A lysine on one of the target's helices sits at the heart of this site, ringed by acidic side chains from the starting antibody. The target is a glycosyltransferase family A protein from Caldisphaera lagunensis, possibly just one domain of it.

Target sequence: MNNQFISVIVTAHNRKKYLPYALQSLEKQTLDKDKFEVIVVKNFEDQLSDKIIERNNWKNIVTEENNTLGEKLSLGIDESKGDIITFLEDDTYKPERLMYIYKSFQKIKT

Starting antibody Fv: VH: DVQLQESGPSLVKPSQTLSLTCSVTGDSIENKLWSWIRKFPGNRLEYMGYVFYEDLILYNPSLKSRISITRDTSKNQYYLDLNSVTTEDTATYYCANEVEGYWGQGTLVTVSA VL: DIVLTQSPATLSVTPGNSVSLSCRASQSVNKELHWYQQKSHESPRLLIKFATTLQSGIPSRFSGSGSGTDFTLSINSVETEDFGMYFCQQERKDPDTFGGGTKLEIK

Backbone model:
């Protein structure tokens, strides 16, 4: 059972220089990296973001430029393995964000 | 409140290294993207490169063998080194965070014997 | 590299008239195109982000349009303070590139 595993779906549309900040915030999470995965779905190429994605072994999906938000979300969800799915677009997570989500679901189970 | 200020020599001889400092006040440089951009005589602008946290960098391929962008978070400064300059490197150099819309006032560097 | 071609190179206008400045990309930049103004002895000032988004503090007489490869900066009723250089910049594909600029000058 992988009910304590979190999939973070990061969608990025046309705002290339904003994505590295979102990815940085996920690298800085206090939750152990074996408790979550990151799936990035973007409609652009970006070398800086690709370096961050690659060094973390995160998933990187590049779509057509006219891909919709709903299509991006669907692609991300299809690739996800977590029982918990959370979303990030054009924003950052506080370092404790994923830890709080993780602990909240453990508390419910116990 | 955020201000960027370029500093360094205004005259550099050919074959030397051009070295500039960008001093940032009003915000920390640690977790933001910081760039160097130059404007040549004749108003042509060139994006030189940027640095992000943990030495994540991107250089313009046209400069890759000559350019180095580094930072010192304890001084809240980031730097440009351009090696082996020629007169073609004469330009006004700007430091910037263009994502948030902050630019320095620019510094003219002349490369001349 | 993506080449941005701005036209015309120089645009002479009488204050009060309206103008349009063109930026054409060598390949699609979607909406990742920005417009800057640069007056003599000043740093560039961001006017428009993402083709159409007017930046805070920029007069409403400025507007942007276009997507893909063809972009326009429009200035409705040009004022004397608007004279200077205008540049487009793309950030869809590394390295970022700039157009050659349009000089807006008094007729």
């Amino acid at each position: 059972m992988n009910n304590q595993f979190i999939s973070v779906i990061v969608t990025a549309h046309n705002r290339k220089k904003y994505l590295p900040y979102a990815l940085q915030s996920l690298e800085k999470q206090t939750l152990d990296k074996d408790k979550f995965e990151v799936i990035v779905v973007k409609n652009f190429e970006d070398q800086l973001s690709d370096k961050i994605i690659e060094r973390n072994n995160w998933k990187n999906i590049v779509t057509e430029e006219n891909n919709t938000l709903g299509e991006k979300l669907s692609l991300g969800i299809d690739e996800s393995k977590g029982d918990i799915i959370t979303f990030l677009e054009d924003d950052t997570y506080k370092p404790e964000r994923l830890m709080y989500i993780y602990k909240s679901f453990q508390k419910i189970k116990t | 409140d955020v201000q960027l200020q370029e500093s360094g020599p205004s005259l550099v001889k050919p074959s030397q290294t051009l070295s500039l400092t960008c001093s940032v006040t009003g915000d920390s440089i640690e977790n933001k993207l910081w760039s160097w951009i130059r404007k040549f005589p004749g108003n042509r602008l060139e994006y030189m490169g940027y640095v992000f946290y943990e030495d994540l960098i991107l250089y313009n391929p046209s400069l890759k063998s000559r350019i180095s962008i580094t930072r010192d978070t304890s001084k809240n400064q980031y730097y440009l080194d351009l090696n082996s300059v020629t007169t073609e490197d004469t330009a006004t150099y700007y430091c910037a965070n263009e994502v948030e819309g902050y630019w320095g006032q620019g510094t003219l560097v002349t490369v001349s014997a | 590299d993506i080449v941005l071609t701005q036209s015309p190179a120089t645009l002479s206008v009488t204050p009060g008239n309206s103008v349009s400045l063109s930026c054409r990309a060598s390949q699609s930049v979607n909406k990742e195109l920005h417009w800057y103004q640069q007056k003599s002895h000043e740093s560039p000032r961001l006017l428009i982000k993402f083709a159409t988004t007017l930046q805070s503090g920029i007069p409403s007489r400025f507007s942007g349009s276009g997507s893909g490869t063809d972009f326009t900066l429009s200035i409705n009723s040009v004022e004397t303070e608007d004279f200077g250089m205008y540049f487009c910049q793309q950030e869809r594909k590394d390295p970022d590139t700039f157009g050659g600029g349009t000089k807006l000058e008094i007729k």

Numbering is sequential along each chain. Antibody residues are marked HC (heavy chain) or LC (light chain), and unmarked residues, such as that lysine, Lys17, are the target's. All structures and outcomes here are computed, and none has been measured. Each round modifies the incumbent, the best design so far.

Is it a good idea to put glycine in place of HC Phe52, tryptophan in place of HC Tyr53 and serine in place of LC Asn30? A bad idea, as predicted binding drops. Glycine gives up the ring's packing against Pro20, Tyr21, Gln24 and Leu48. Tryptophan trades hydrogen bonds to Glu27 and Arg55 for wider packing, serine only grazes Asn14, and the pose shifts. The starting design stays.

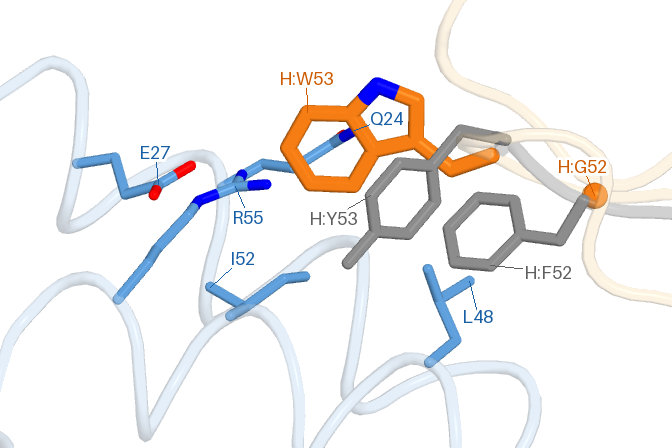
Glycine in place of HC Phe52 and tryptophan in place of HC Tyr53 near Gln24, Leu48 and Arg55, with old side chains gray (overlaid on the new pose), new ones orange and target residues blue. These views use one predicted model apiece and draw its polar contacts as dashes; the text follows the consensus of the predictions, so the two can differ.

What does isoleucine in place of HC Phe52 do on its own? It impairs modelled binding. Of the ring's partners in this CDR-H2 position, only Pro20 remains, suggesting that a side chain branched near the backbone cannot span the patch.

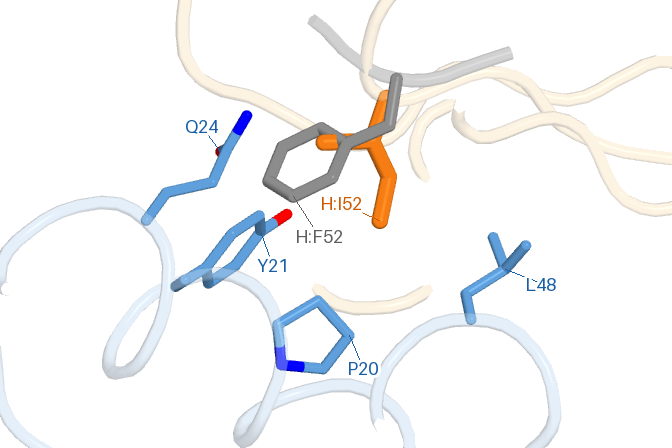
Isoleucine in place of HC Phe52, with Pro20, Tyr21, Gln24 and Leu48.

How would you classify phenylalanine in place of HC Leu33, aspartate in place of LC Asn30 and phenylalanine in place of LC Arg92? Detrimental, by prediction. HC Phe33 packs more widely but loses the backbone hydrogen bond to Tyr21. LC Asp30 brings negative charge close to Glu65, and LC Phe92 forfeits arginine's bond to the Asn43 backbone. Any of these could contribute.

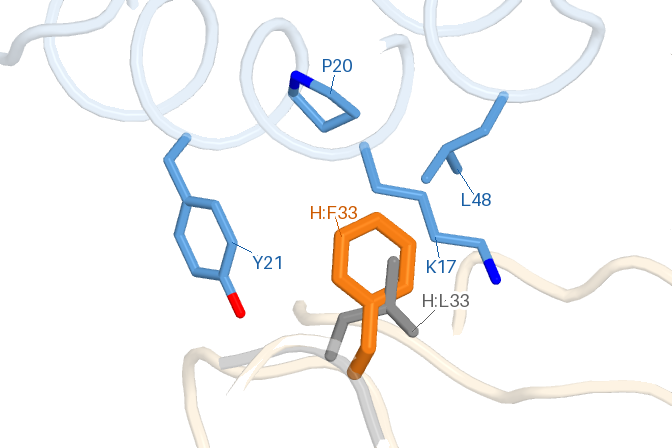
Phenylalanine in place of HC Leu33, with Lys17, Pro20, Tyr21 and Leu48.

True or false: asparagine in place of LC Glu32 would outperform the incumbent? True, in the model, and this variant takes over. Glutamate merely rests against Asn14, whereas the CDR-L1 amide can also donate a hydrogen bond to its backbone, a likely source of the gain. The LC Arg92 backbone picks up a bond to Lys16 as well.

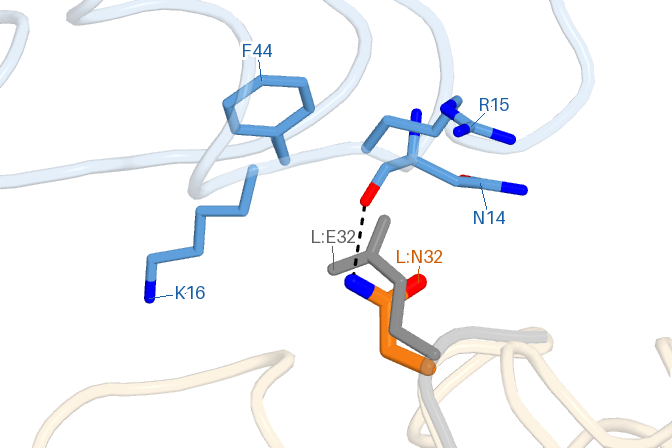
Asparagine in place of LC Glu32, with Asn14, Arg15, Lys16 and Phe44.

Is glutamate in place of LC Asp94 a good idea or a bad one? Neither, really: predicted binding holds steady, so aspartate stays. The longer acid swaps a salt bridge with Lys16 for a hydrogen bond to Gln47 and remains near the like-charged Asp46, apparently an even trade.

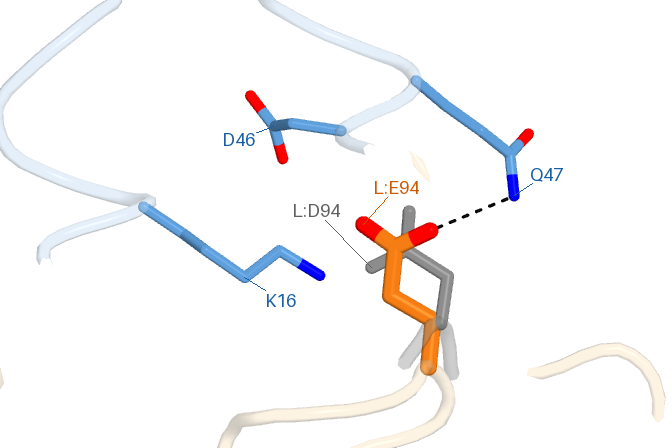
Glutamate in place of LC Asp94, with Lys16, Asp46 and Gln47.

What happens with aspartate in place of HC Glu98, arginine in place of LC Asn30 and asparagine in place of LC Asp96? Computed binding falls sharply. HC Asp98 keeps its salt bridge to Lys17, and LC Arg30 gains one to Glu65 while releasing Asn14. Neutral LC Asn96 loses its bridge to Lys17, a plausible cost, though untested alone.

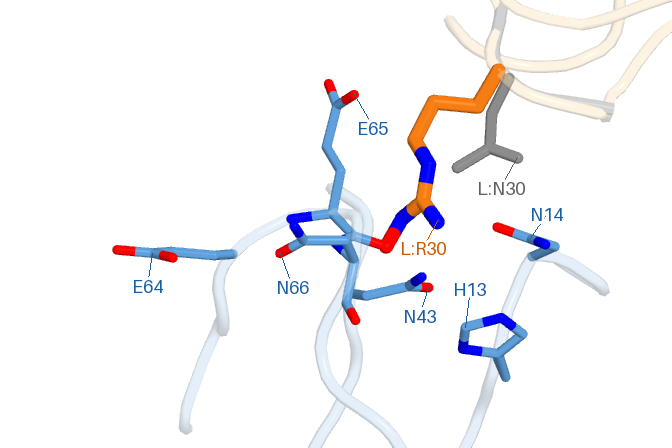
Arginine in place of LC Asn30, with Asn14, Asn43 and Glu65.

Are isoleucine in place of HC Phe52, serine in place of LC Asn30 and proline in place of LC Lys93 enhancing, neutral or detrimental? Strongly detrimental, the model says. Isoleucine again holds only Pro20, while serine hydrogen-bonds to Asn14 and Glu65. Proline, like the lysine, hardly meets Lys16, but may constrain CDR-L3 and compound isoleucine's cost.

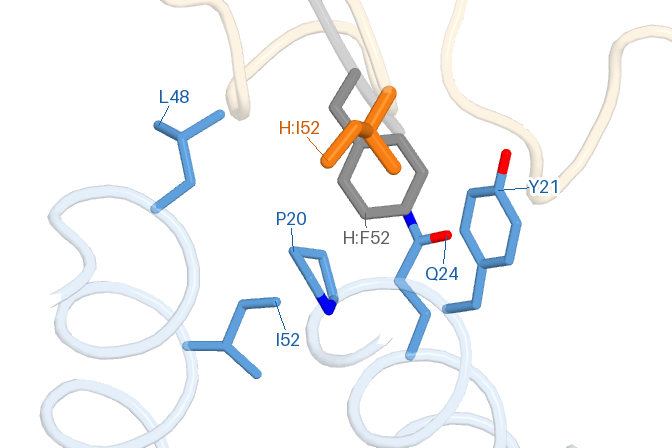
Isoleucine in place of HC Phe52, with Pro20, Tyr21, Gln24, Leu48 and Ile52.

Would histidine in place of HC Phe52, lysine in place of LC Arg92 and asparagine in place of LC Lys93 beat the incumbent? No, they are predicted to fall far behind. The complex cannot be placed reliably, so no new contacts explain the result, although both the phenylalanine and the arginine it removes are well connected.

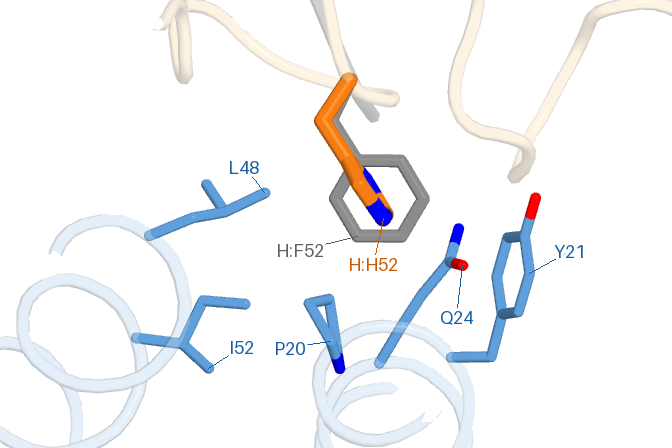
Histidine in place of HC Phe52, with Pro20, Tyr21, Gln24, Leu48 and Ile52.

Good idea or bad: asparagine in place of LC Glu91? Neither, since modelled affinity stays about level, and the incumbent remains. A salt bridge to Lys17 disappears, but HC Glu98 and LC Asp96 still pair with that lysine, perhaps making this acid dispensable.

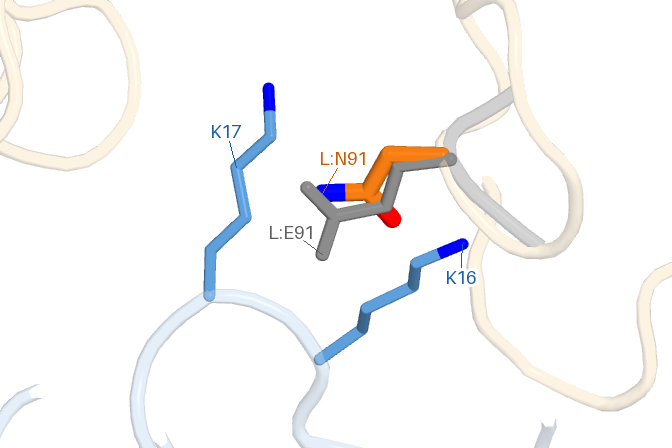
Asparagine in place of LC Glu91, with Lys16 and Lys17.

What do glutamate in place of HC Tyr53, aspartate in place of LC Lys31 and aspartate in place of LC Glu91 do to binding? They enhance it in the prediction, and all are carried forward. HC Glu53, despite nearby Glu27, goes from packing against Gln24 to hydrogen-bonding with it, and takes over the Arg55 salt bridge from HC Glu54. LC Asp31 engages Asn14, which lysine only skimmed, and pairs with Arg15. LC Asp91 lets go of Lys17. Better charge matching may explain the joint gain.

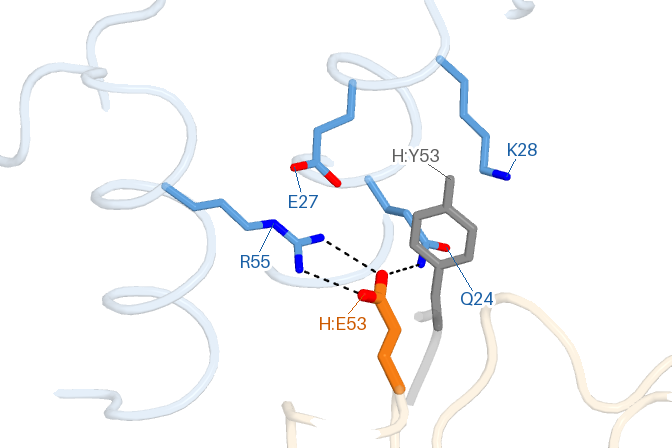
Glutamate in place of HC Tyr53, with Gln24, Glu27, Lys28 and Arg55.

How should we class alanine in place of HC Gly101, serine in place of LC Asn30 and glutamine in place of LC Asn32? Enhancing, as computed, giving a new incumbent. Serine and glutamine preserve the hydrogen bonds to Asn14, and alanine, like glycine, has no lasting target contact. These contacts explain little, but LC Arg92 gains a salt bridge to Glu65, which may help.

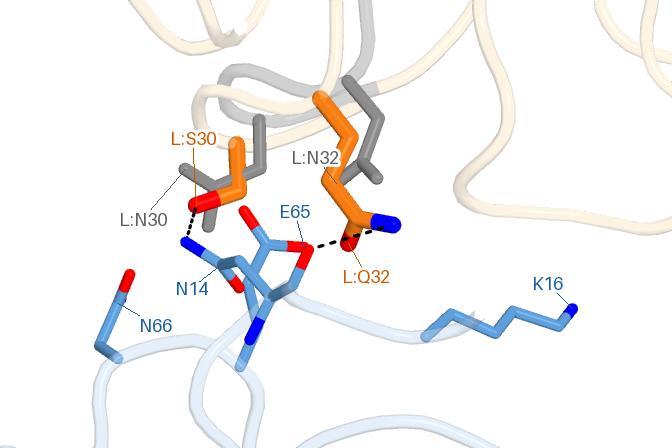
Serine in place of LC Asn30 and glutamine in place of LC Asn32, with Asn14, Lys16 and Glu65.

True or false: methionine in place of LC Ser30 would come out ahead? False, the two are expected to roughly tie, so serine stays. Methionine packs against Asn14 and Glu65, seemingly making up for the lost hydrogen bond to Asn14.

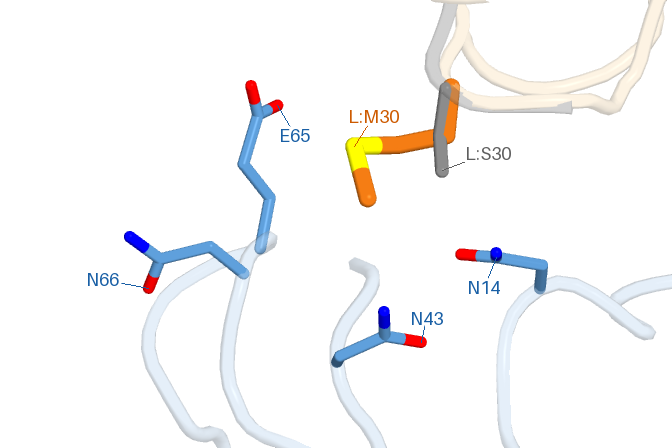
Methionine in place of LC Ser30, with Asn14, Asn43 and Glu65.

Is it a good idea to try tyrosine in place of HC Leu33, methionine in place of HC Val99 and glycine in place of LC Arg92? A bad one, for predicted binding declines. Tyrosine loses the backbone bond to Tyr21, and methionine loses packing against that ring. Glycine abandons arginine's links to Asn14, Lys16, Asn43 and Glu65, possibly the heaviest cost.

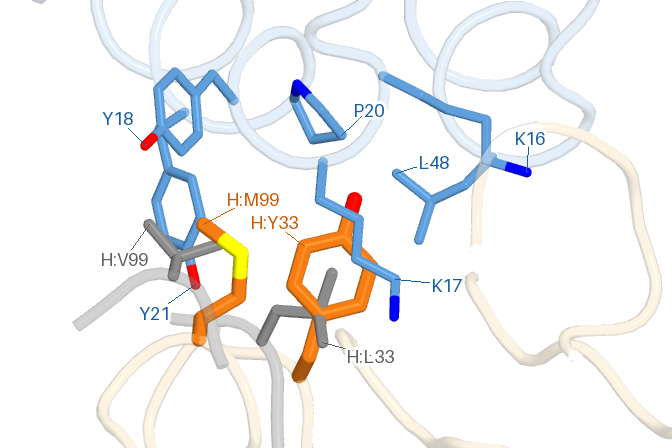
Tyrosine in place of HC Leu33 and methionine in place of HC Val99, with Lys17, Tyr18 and Tyr21.

What is the effect of aspartate in place of HC Asn31, phenylalanine in place of HC Leu33 and lysine in place of LC Arg92? They severely impair modelled binding, although aspartate gains a salt bridge to Lys28 and phenylalanine adds packing. Lysine still pairs with Glu65 but drops the bonds to Asn14 and Asn43, hinting that charge alone cannot replace arginine's branched head.

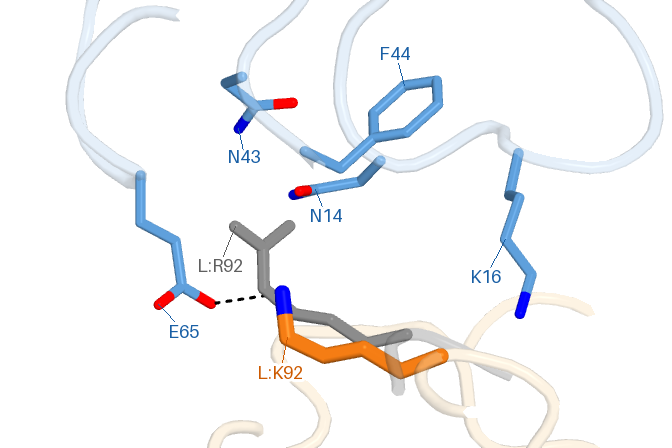
Lysine in place of LC Arg92, with Asn14, Lys16, Asn43, Phe44 and Glu65.

Where would you place glutamine in place of LC Ser30, phenylalanine in place of LC Arg92 and proline in place of LC Lys93? Among the strongly detrimental, by prediction. Glutamine bonds to Asn14 and Glu65, and proline still only brushes Lys16. Phenylalanine packs against Asn14 and Glu65 but loses arginine's side-chain hydrogen bonds and salt bridge, a likely contributor.

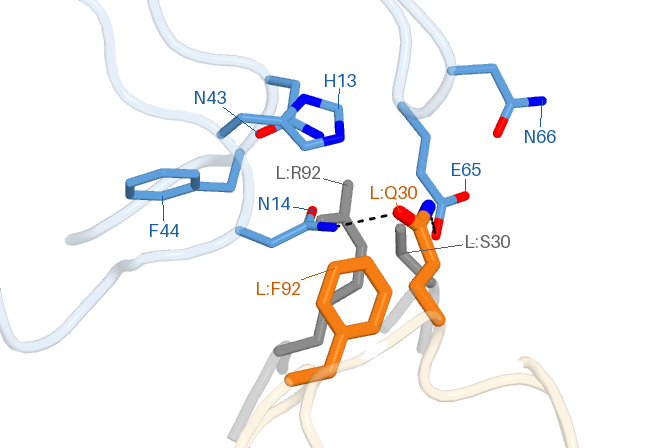
Phenylalanine in place of LC Arg92 and glutamine in place of LC Ser30, with Asn14, Asn43 and Glu65.

Would leucine in place of HC Phe52 outperform the incumbent? No, the model has them about even, and phenylalanine stays. Leucine gives up Pro20 and Tyr21 but, unlike isoleucine, keeps Gln24 and Leu48, suggesting that these are the contacts that matter.

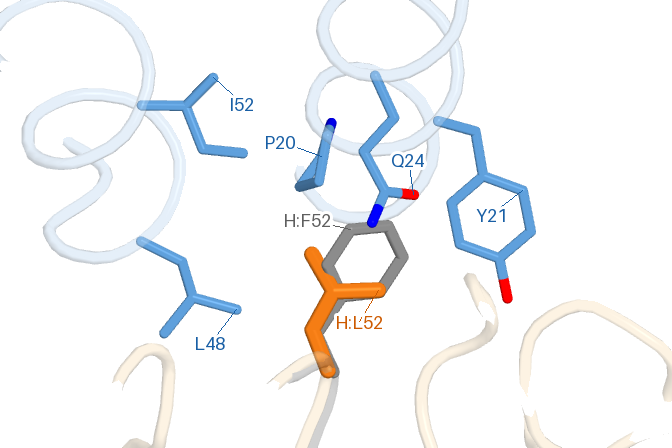
Leucine in place of HC Phe52, with Pro20, Tyr21, Gln24 and Leu48.

The best design overall comes from round eleven and is predicted to bind far better than the start, with a confidently modelled interface. Its mutations leave it with HC Glu53, HC Ala101, LC Ser30, LC Asp31, LC Gln32 and LC Asp91.

Final antibody Fv: VH: DVQLQESGPSLVKPSQTLSLTCSVTGDSIENKLWSWIRKFPGNRLEYMGYVFEEDLILYNPSLKSRISITRDTSKNQYYLDLNSVTTEDTATYYCANEVEAYWGQGTLVTVSA VL: DIVLTQSPATLSVTPGNSVSLSCRASQSVSDQLHWYQQKSHESPRLLIKFATTLQSGIPSRFSGSGSGTDFTLSINSVETEDFGMYFCQQDRKDPDTFGGGTKLEIK

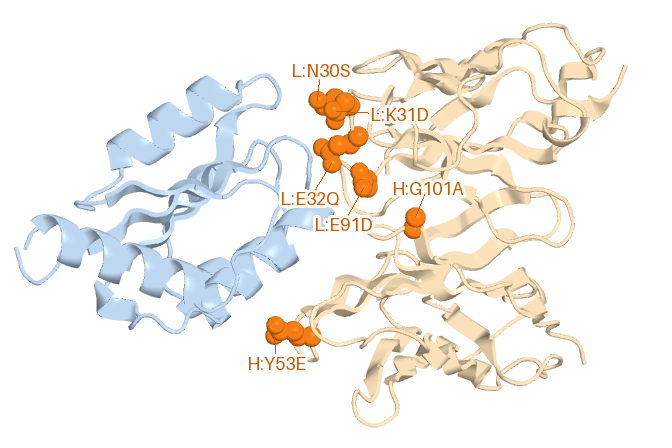
The final complex, with the target pale blue, the antibody pale orange and side chains that differ from the start as orange spheres.

So what does this target want? On its helices, the predictions favor phenylalanine or leucine at HC 52, reaching Gln24 and Leu48, with HC Leu33 and HC Val99 against Tyr21. They favor acids facing its basic residues: HC Glu98 and LC Asp96 at Lys17, HC Glu53 at Arg55 and LC Asp31 at Arg15. Along its loops, they favor an amide at LC 32 for the Asn14 backbone and arginine at LC 92 to link Asn14, Asn43 and Glu65. LC 30, 91 and 94 allow some latitude.

The predictions argue against isoleucine at HC 52. With less certainty, since these mutations only come in combinations, they also discourage glycine or histidine there, aromatics at HC 33, a neutral LC 96, and replacing LC Arg92 or LC Lys93.